# Tuning an antibody Fv against a DUF1311 protein

The target was a DUF1311 domain-containing protein from Enterobacterales. Its site was mostly helical, with small nonpolar patches among charged and polar residues.

Target sequence: MKKTTLSLLLFAAGHASAAPSLMQAWPSCDIKAQHDAKGETGGSIRDPLQAHISVRVNVLQADISNARKARHLTESQSEQLWRHADRIRKDTDGYVKQQGFLSAAERASYDRELDDITGKLCRAVK

Starting Fv: VH: QITLKESGPTLVKPTQTLTLTCTVSGFSLTSYHVHWIRQPPGKALEWLGVILGNGGTNYNAAFMSRLTITKDNSKNQVVLTMNNMDPVDTATYYCARDEKKKGAFDYWGQGTLVTVSS VL: DIQMTQSPSSLSASVGDRVTITCKASQDISRRLAWYQQKPGKAPKLLIYDASKRHTGVPDRFSGSGYGTDFTFTISSLQPEDIATYFCQQYYSIPLTFGQGTKLEIK

A model of the two together, with the target as the first chain:
Amino acid sequence: MKKTTLSLLLFAAGHASAAPSLMQAWPSCDIKAQHDAKGETGGSIRDPLQAHISVRVNVLQADISNARKARHLTESQSEQLWRHADRIRKDTDGYVKQQGFLSAAERASYDRELDDITGKLCRAVK
Amino acid sequence: QITLKESGPTLVKPTQTLTLTCTVSGFSLTSYHVHWIRQPPGKALEWLGVILGNGGTNYNAAFMSRLTITKDNSKNQVVLTMNNMDPVDTATYYCARDEKKKGAFDYWGQGTLVTVSS
Amino acid sequence: DIQMTQSPSSLSASVGDRVTITCKASQDISRRLAWYQQKPGKAPKLLIYDASKRHTGVPDRFSGSGYGTDFTFTISSLQPEDIATYFCQQYYSIPLTFGQGTKLEIK
């Protein structure tokens, strides 16, 4: 219940497109909306840029799992993408543990990595 | 002791390429990010870009078509290359490192003035 | 890009006066704001980070406050050595951006 509202907000990112769209079925593929995702702080997520990466990873990992279930990805492909996204979460959590925040430069670098994973997913689900 | 020092030409002709070197001491370039920032005379500071500890780069979009930042970790050197220099690029160029726990720039080089004129 | 707008652009005050400089961000930057002092011909010197925290060795007369878009920098009792240009800088998103500065003079 706590995270359902966040997913709905991201899914309703205000695009005036014909239904169904790739981005409505696969929210992580809306790169512009994903770069603007804010996420919530709380618990171990103490930094707003960390929260951004965390929510983006959550959306991407859900899409990867659903693409596997829908047979757009093999088990091996889905595991590789999912684990790569998970390493990005762990890396950004590590920065916050070490230094107390995630820097703008670090966030930008990880957004680019997430874009690469997203590109692979979105090509597979077309 | 942590130091950064910019070196390179102080006079460049229009259309030429500027190459500046930031030599660092007291920390590893694999562990810290190094930024380039410039200040035109009497004007605000402008952030140019950064090279991360892992070698990734991010550039200010206003400069990214003509800007490259590279580094040599073993030589403790970060290199700024800026193509097609113009008189409006006349500025003092700084390299700077952010502080891990603070995030702001508390380690700056002394800066080097680069004049772009015929 | 996040624009940083400082006010005033210049300021003249007497020794012992309280000086206040403001900085406004064009969008929410949380607490990711720093204040710097710059004297002619020198690199900027960090005074305040995280909007309100003094950097090591910075005198108590320097302080900062704010969150989101509106930030304030204060010198509680101006000293002769405080003649400089002061500016804010956001480090919430790239490109990192700076205020245009406030030139502080003593008179």
């Amino acid at each position: 219940m706590k995270k359902t509202t966040l997913s709905l907000l991201l899914f309703a990112a205000g695009h005036a497109s014909a239904a169904p769209s790739l981005m409505q079925a696969w929210p992580s593929c809306d790169i512009k909306a994903q770069h603007d995702a804010k996420g919530e702080t709380g618990g171990s997520i103490r930094d707003p840029l960390q929260a951004h990466i965390s929510v983006r990873v959550n959306v991407l990992q859900a899409d990867i799992s659903n693409a596997r279930k829908a047979r757009h990805l093999t088990e091996s492909q889905s595991e590789q993408l999912w684990r790569h996204a998970d390493r990005i979460r762990k890396d950004t959590d590590g920065y916050v543990k070490q230094q107390g925040f995630l820097s703008a430069a670090e966030r930008a670098s990880y957004d680019r990595e997430l874009d690469d994973i997203t590109g692979k997913l979105c090509r597979a689900v077309k | 002791q942590i130091t950064l020092k910019e070196s390179g030409p102080t006079l460049v002709k229009p259309t030429q390429t500027l190459t500046l070197t930031c030599t660092v001491s007291g920390f590893s370039l694999t562990s810290y990010h190094v930024h380039w920032i410039r200040q035109p005379p009497g004007k605000a500071l402008e952030w140019l870009g950064v090279i991360l500890g892992n070698g990734g780069t991010n550039y200010n979009a206003a400069f990214m078509s003509r800007l490259t930042i590279t580094k040599d970790n073993s030589k403790n050197q970060v290199v700024l290359t800026m193509n097609n220099m113009d008189p409006v690029d006349t500025a003092t160029y700084y390299c700077a490192r952010d502080e891990k726990k603070k995030g702001a720039f508390d380690y700056w080089g002394q800066g080097t003035l680069v004049t772009v004129s015929s | 890009d996040i624009q940083m707008t400082q006010s005033p652009s210049s300021l003249s005050a007497s020794v012992g006066d309280r000086v206040t400089i403001t900085c406004k961000a064009s969008q929410d930057i949380s607490r990711r704001l720093a204040w710097y002092q710059q004297k002619p011909g020198k690199a900027p010197k960090l005074l305040i980070y995280d909007a309100s925290k003094r950097h090591t060795g910075v005198p108590d007369r320097f302080s900062g406050s704010g969150y989101g878009t509106d930030f304030t920098f204060t010198i509680s009792s101006l000293q002769p050595e405080d003649i400089a240009t002061y500016f804010c800088q956001q480090y919430y998103s790239i490109p990192l951006t700076f205020g245009q500065g406030t030139k502080l003079e003593i008179k």

Binder residues are marked HC (heavy chain) or LC (light chain) and numbered sequentially along each chain; unmarked residues belong to the target. All structures and binding effects here were computed, and confirming them would take experiments.

In the starting model, the heavy chain lay against A105, E106, A108 and R112 and reached Q98, while the light chain covered D47 to L49, F101, L102, A104 and A108. Each step modified the template, meaning the best design up to that point.

## CDR-H3 beside Q98 and Q99

Step 1 tried HC K101S, a replacement that, if made, would be expected to compromise binding. The lysine had hydrogen-bonded to the backbone of Q98, whereas the much shorter serine only grazed Q99 and F101. This comparison alone did not establish that the missing bond caused the decline.

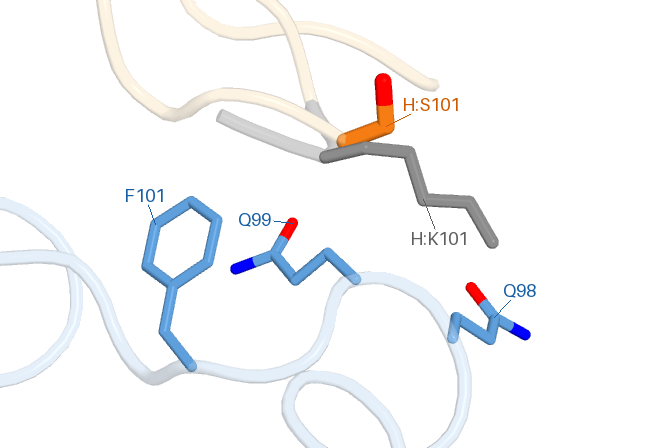
HC K101S near Q98, Q99 and F101, with the old side chain gray, the new one orange and target residues blue. These views use one predicted model apiece and draw its polar contacts as dashes; the text counts only contacts that most of the models share.

Step 2 paired HC K101Y with HC K102A, and the predicted effect on binding was detrimental. The tyrosine rested against Q99 without the bond to Q98, while the alanine, like the lysine before it, hardly met F101. Either replacement could have been responsible, and the starting design remained the template.

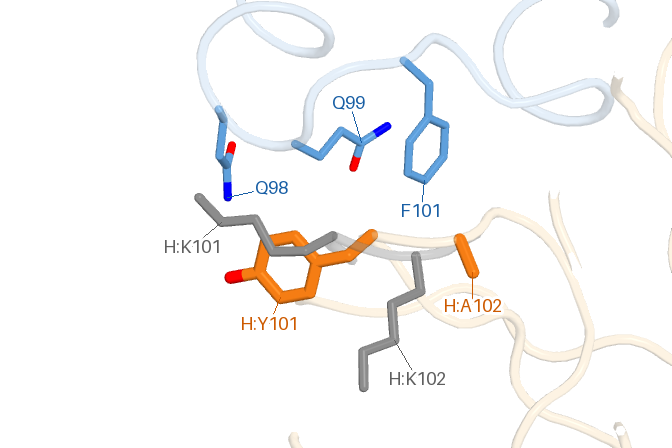
HC K101Y and HC K102A beside Q98, Q99 and F101.

## CDR-H2 along the A105 to R112 helix

Step 3 introduced HC N58F. Carrying it, the modelled complex appeared more stable than the template. The asparagine had touched A108 and hydrogen-bonded to R112 and the A105 backbone. Phenylalanine gave up those bonds and lay across A108, S109 and R112, suggesting that covering this helix face with a nonpolar ring was worth more than polar bonds that compete with water. HC F58 entered the template.

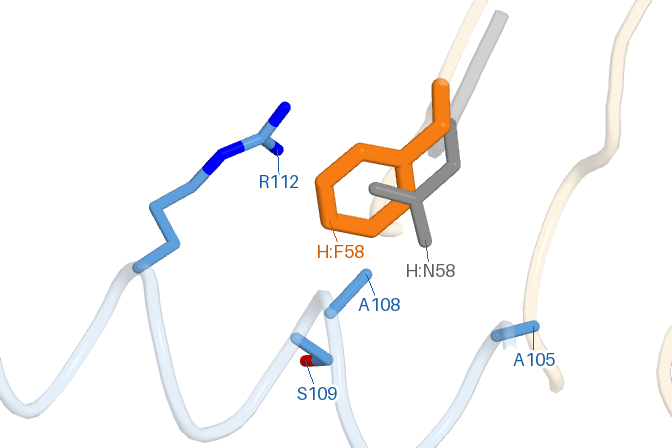
HC N58F beside A105, A108, S109 and R112.

Step 4 combined HC F58Y and LC D28S, which our calculations indicated strongly disfavored complex formation. Tyrosine kept the ring's packing and added hydrogen bonds to R112 and the backbones of A108 and S109, while LC I94 gained contact with A105. Neither residue at LC 28 steadily engaged the target. The contacts did not explain the loss, although partly burying a hydroxyl can cost more than its bonds return.

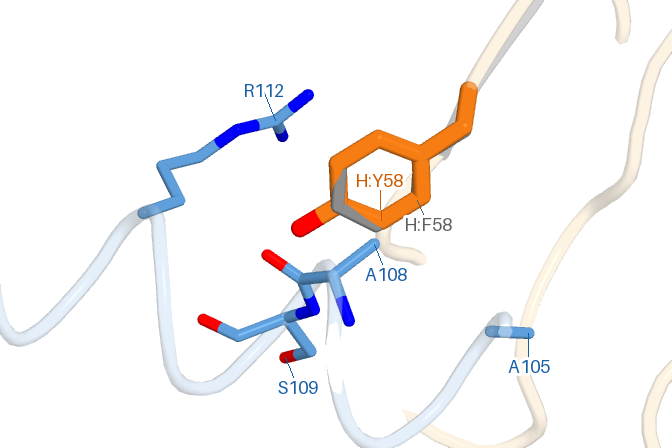
HC F58Y beside A105, A108, S109 and R112.

Step 5 made HC F58V, HC K100R, LC S30Y and LC I94L. This variant of the template was a weaker predicted binder. The new arginine bonded to Q99, the tyrosine met P48, the leucine added A105 to its contacts, and HC L52 reached S109. However, valine fell short of R112 and LC Y92 left P48. Reduced helix coverage at HC 58 was a plausible cause, though not an isolated one.

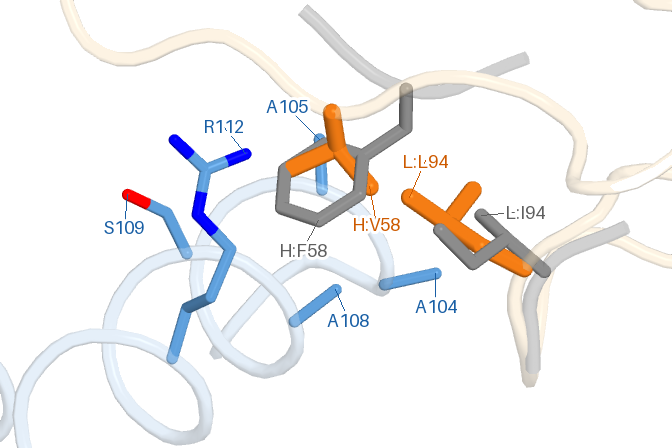
HC F58V and LC I94L with A104, A105, A108, S109 and R112.

Step 6 brought together HC L52G, HC T57W, LC D28E and LC Y91F. According to the structural model, they greatly decreased binding. Previously HC L52 had rested on A105, the HC T57 backbone had bonded to R112, and LC Y91 had skimmed A104. The variant could not be placed reliably on the target, so its contacts offered no explanation.

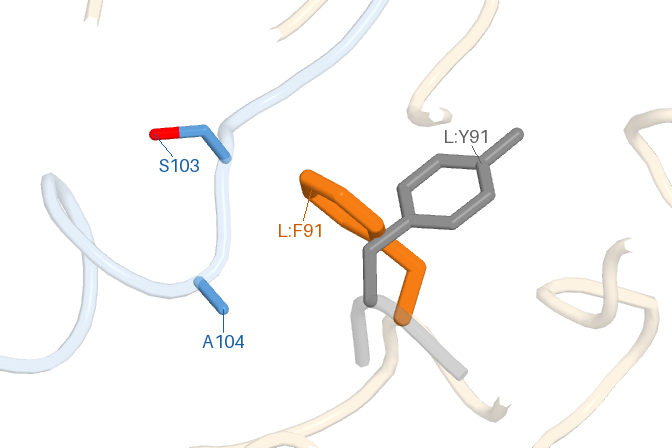
LC Y91F near S103 and A104.

## CDR-H3 and the F101 to S103 loop

Step 7 tried HC K101T; if this replacement were made, binding would be expected to stay about the same. Like serine, threonine lost the Q98 bond and only brushed Q99 and F101. That bond therefore seemed dispensable, and the contacts did not reveal why the two small residues fared differently. The template kept lysine.

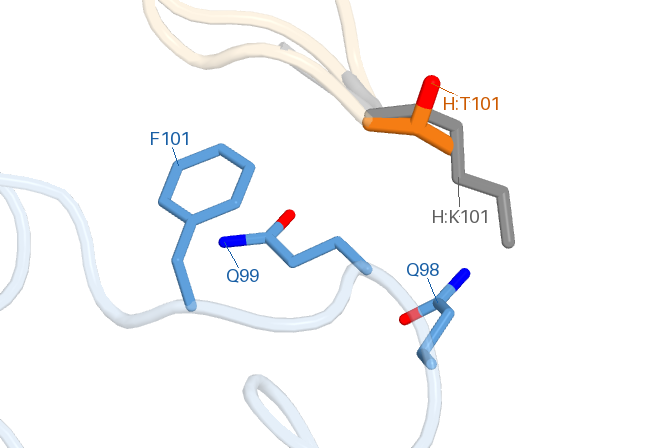
HC K101T near Q98, Q99 and F101.

Step 8 made HC D98E and HC E99D, whose computed effect on binding was favorable. HC D98 had lacked a lasting contact, but glutamate, one methylene longer, hydrogen-bonded to S103 despite lying near the like charge of E106. HC 99 remained at the fringe of F101. The extra reach may have supplied the gain, but the replacements were only tested together, and both joined the template.

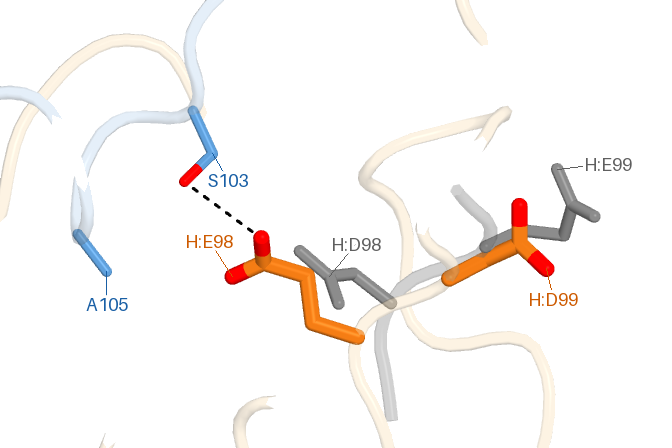
HC D98E and HC E99D near S103 and A105.

## The light-chain loops and neighboring heavy-chain positions

Step 9 combined HC V50T, LC S30V, LC R32K and LC S93K. With these, the modelled complex appeared less stable than the template. LC K32 kept the salt bridge to D47 but traded arginine's contacts with F101 and L102 for P48 and L49. LC K93 paired with D36 while approaching the positive R107. LC V30 settled on P48, LC Y92 exchanged P48 for a backbone bond to R107, and HC 50 stayed marginal. Charge repulsion or the lost arginine contacts may have outweighed the gains.

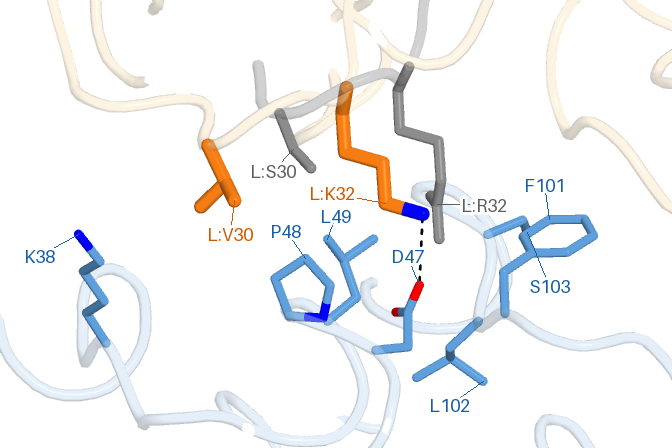
LC R32K and LC S30V among K38, D47, P48, L49, F101, L102 and S103.

Step 10 tested LC S93D, which our calculations indicated was roughly neutral toward complex formation. Serine had grazed A104; aspartate also came near R107 but formed no salt bridge in this model. It was not retained at this step.

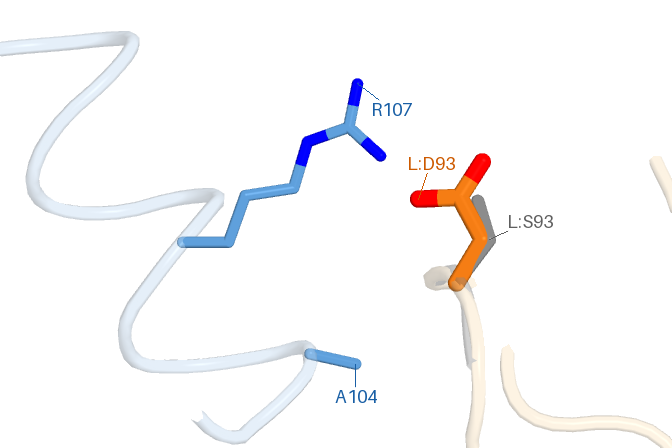
LC S93D near A104 and R107.

Step 11 paired LC S30Y with LC R31N, giving a variant predicted to bind about as effectively as the template. Tyrosine covered P48, which serine had scarcely reached, and LC 31 stayed clear of the target. Meanwhile LC R32 lost its packing with F101 and LC Y92 its packing with P48, so gains and losses may have cancelled. The template was unchanged.

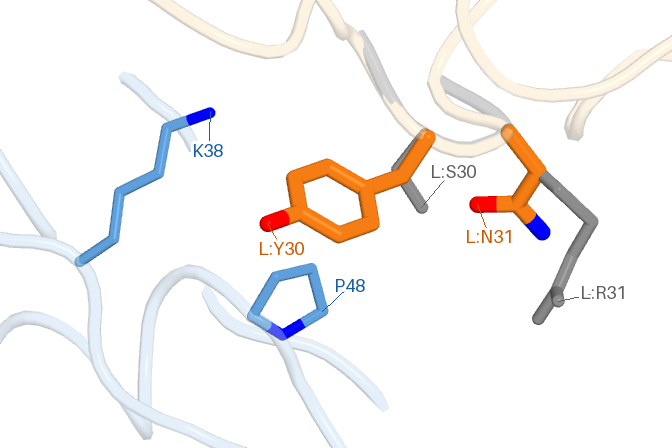
LC S30Y and LC R31N near K38 and P48.

Step 12 made HC H33Y and LC R32W. According to the model, binding decreased sharply. The histidine had packed against and hydrogen-bonded to E106, and the arginine had paired with D47. No dependable bound arrangement emerged for the variant. Bulky neutral rings probably suited these acidic partners poorly, although the blame could not be divided between them.

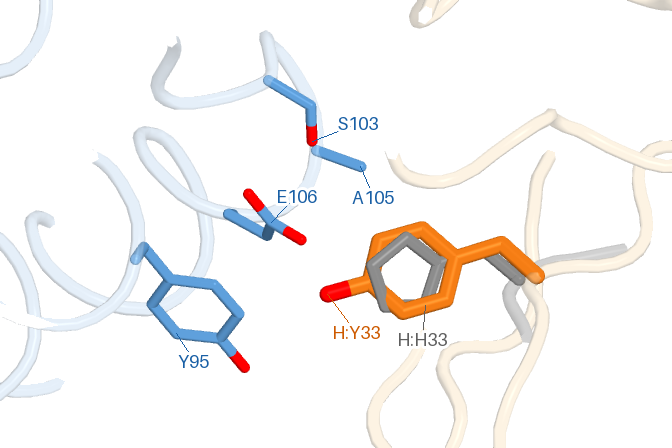
HC H33Y, laid onto the earlier design's pose, with Y95, S103, A105 and E106.

Step 13 joined LC Y92E and LC L96F. If both were made, binding would be expected to suffer severely. Glutamate abandoned the tyrosine's contacts with P48 and L49 and merely skimmed A104, while phenylalanine pressed closer to A104 than leucine had. Uncovering the nonpolar patch was a likely cost, though the larger ring at LC 96 could also have contributed.

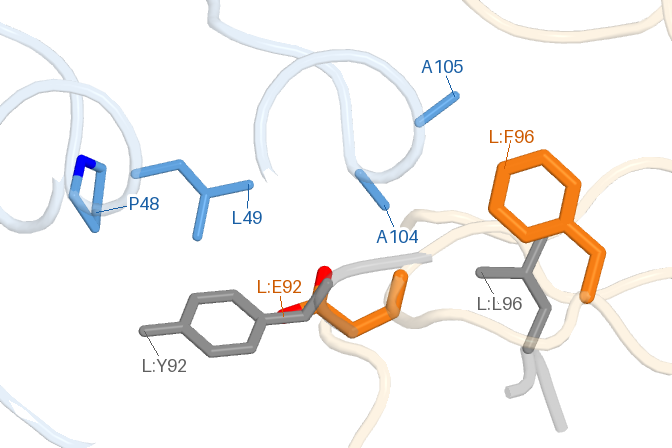
LC Y92E and LC L96F with P48, L49, A104 and A105.

## Around E106, R107 and S109

Step 14 combined HC G56D, LC S30Y, LC R31N and LC S93D, and the predicted effect was favorable. Where glycine had made no steady contact, HC D56 hydrogen-bonded to S109. LC D93 now formed a salt bridge with R107, LC Y30 covered P48, and LC N31 remained uninvolved. HC V50 and HC L52 also gained packing against A105 and E106, respectively. The light-chain replacements had been neutral in steps 10 and 11, which pointed to HC G56D or to cooperation within the set. All four entered the template.

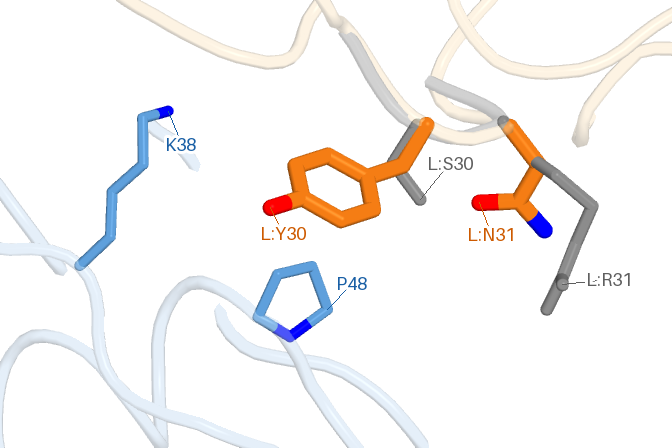
LC S30Y and LC R31N beside K38 and P48.

Step 15 introduced HC E98R. Carrying it, the computed complex appeared less stable than the template. Arginine formed a salt bridge with E106, bonded to Q99 and lay against F101. Yet the S103 bond disappeared, as did the packing of HC V50 on A105 and HC L52 on E106. Matching the nearby charge apparently did not repay the disturbed fit, and glutamate stayed.

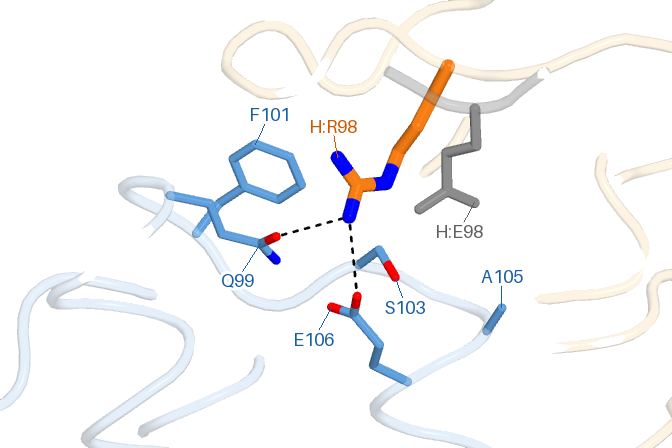
HC E98R among Q99, F101, S103, A105 and E106.

## The whole interface

The best design came from step 14 and was predicted to bind far better than the start. It carried HC G56D, N58F, D98E and E99D, together with LC S30Y, R31N and S93D.

Final Fv: VH: QITLKESGPTLVKPTQTLTLTCTVSGFSLTSYHVHWIRQPPGKALEWLGVILGNGDTFYNAAFMSRLTITKDNSKNQVVLTMNNMDPVDTATYYCAREDKKKGAFDYWGQGTLVTVSS VL: DIQMTQSPSSLSASVGDRVTITCKASQDIYNRLAWYQQKPGKAPKLLIYDASKRHTGVPDRFSGSGYGTDFTFTISSLQPEDIATYFCQQYYDIPLTFGQGTKLEIK

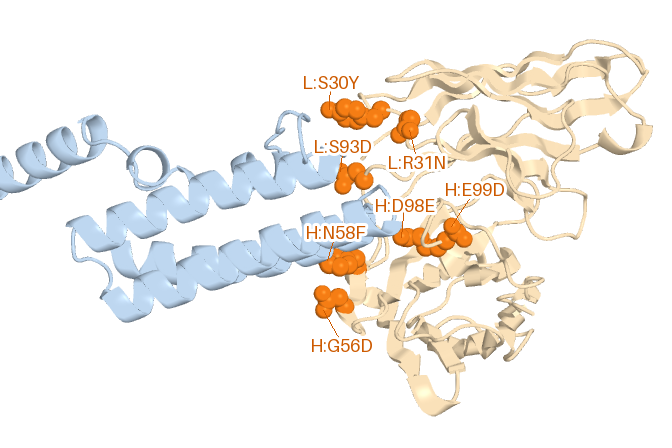
The final complex, with the target pale blue, the binder pale orange and side chains that differ from the start as orange spheres.

The predictions most directly favored phenylalanine at HC 58, spread across A108, S109 and R112. In combination with other replacements, they also favored acidic residues with specific partners: HC E98 with S103, HC D56 with S109 and LC D93 with R107. They supported keeping HC H33 at E106, LC R32 at D47 and LC Y92 over P48 and L49, with aliphatic HC V50, HC L52 and LC I94 against the helix's alanines, although these positions were only varied in groups. At HC 101, lysine or threonine was preferred to serine.

The predictions disfavored arginine at HC 98, and sets that put tyrosine or valine at HC 58, glycine at HC 52, bulky rings at HC 33 and LC 32, or glutamate at LC 92. Extra hydrogen bonds and salt bridges were not, on their own, a reliable sign of better predicted binding.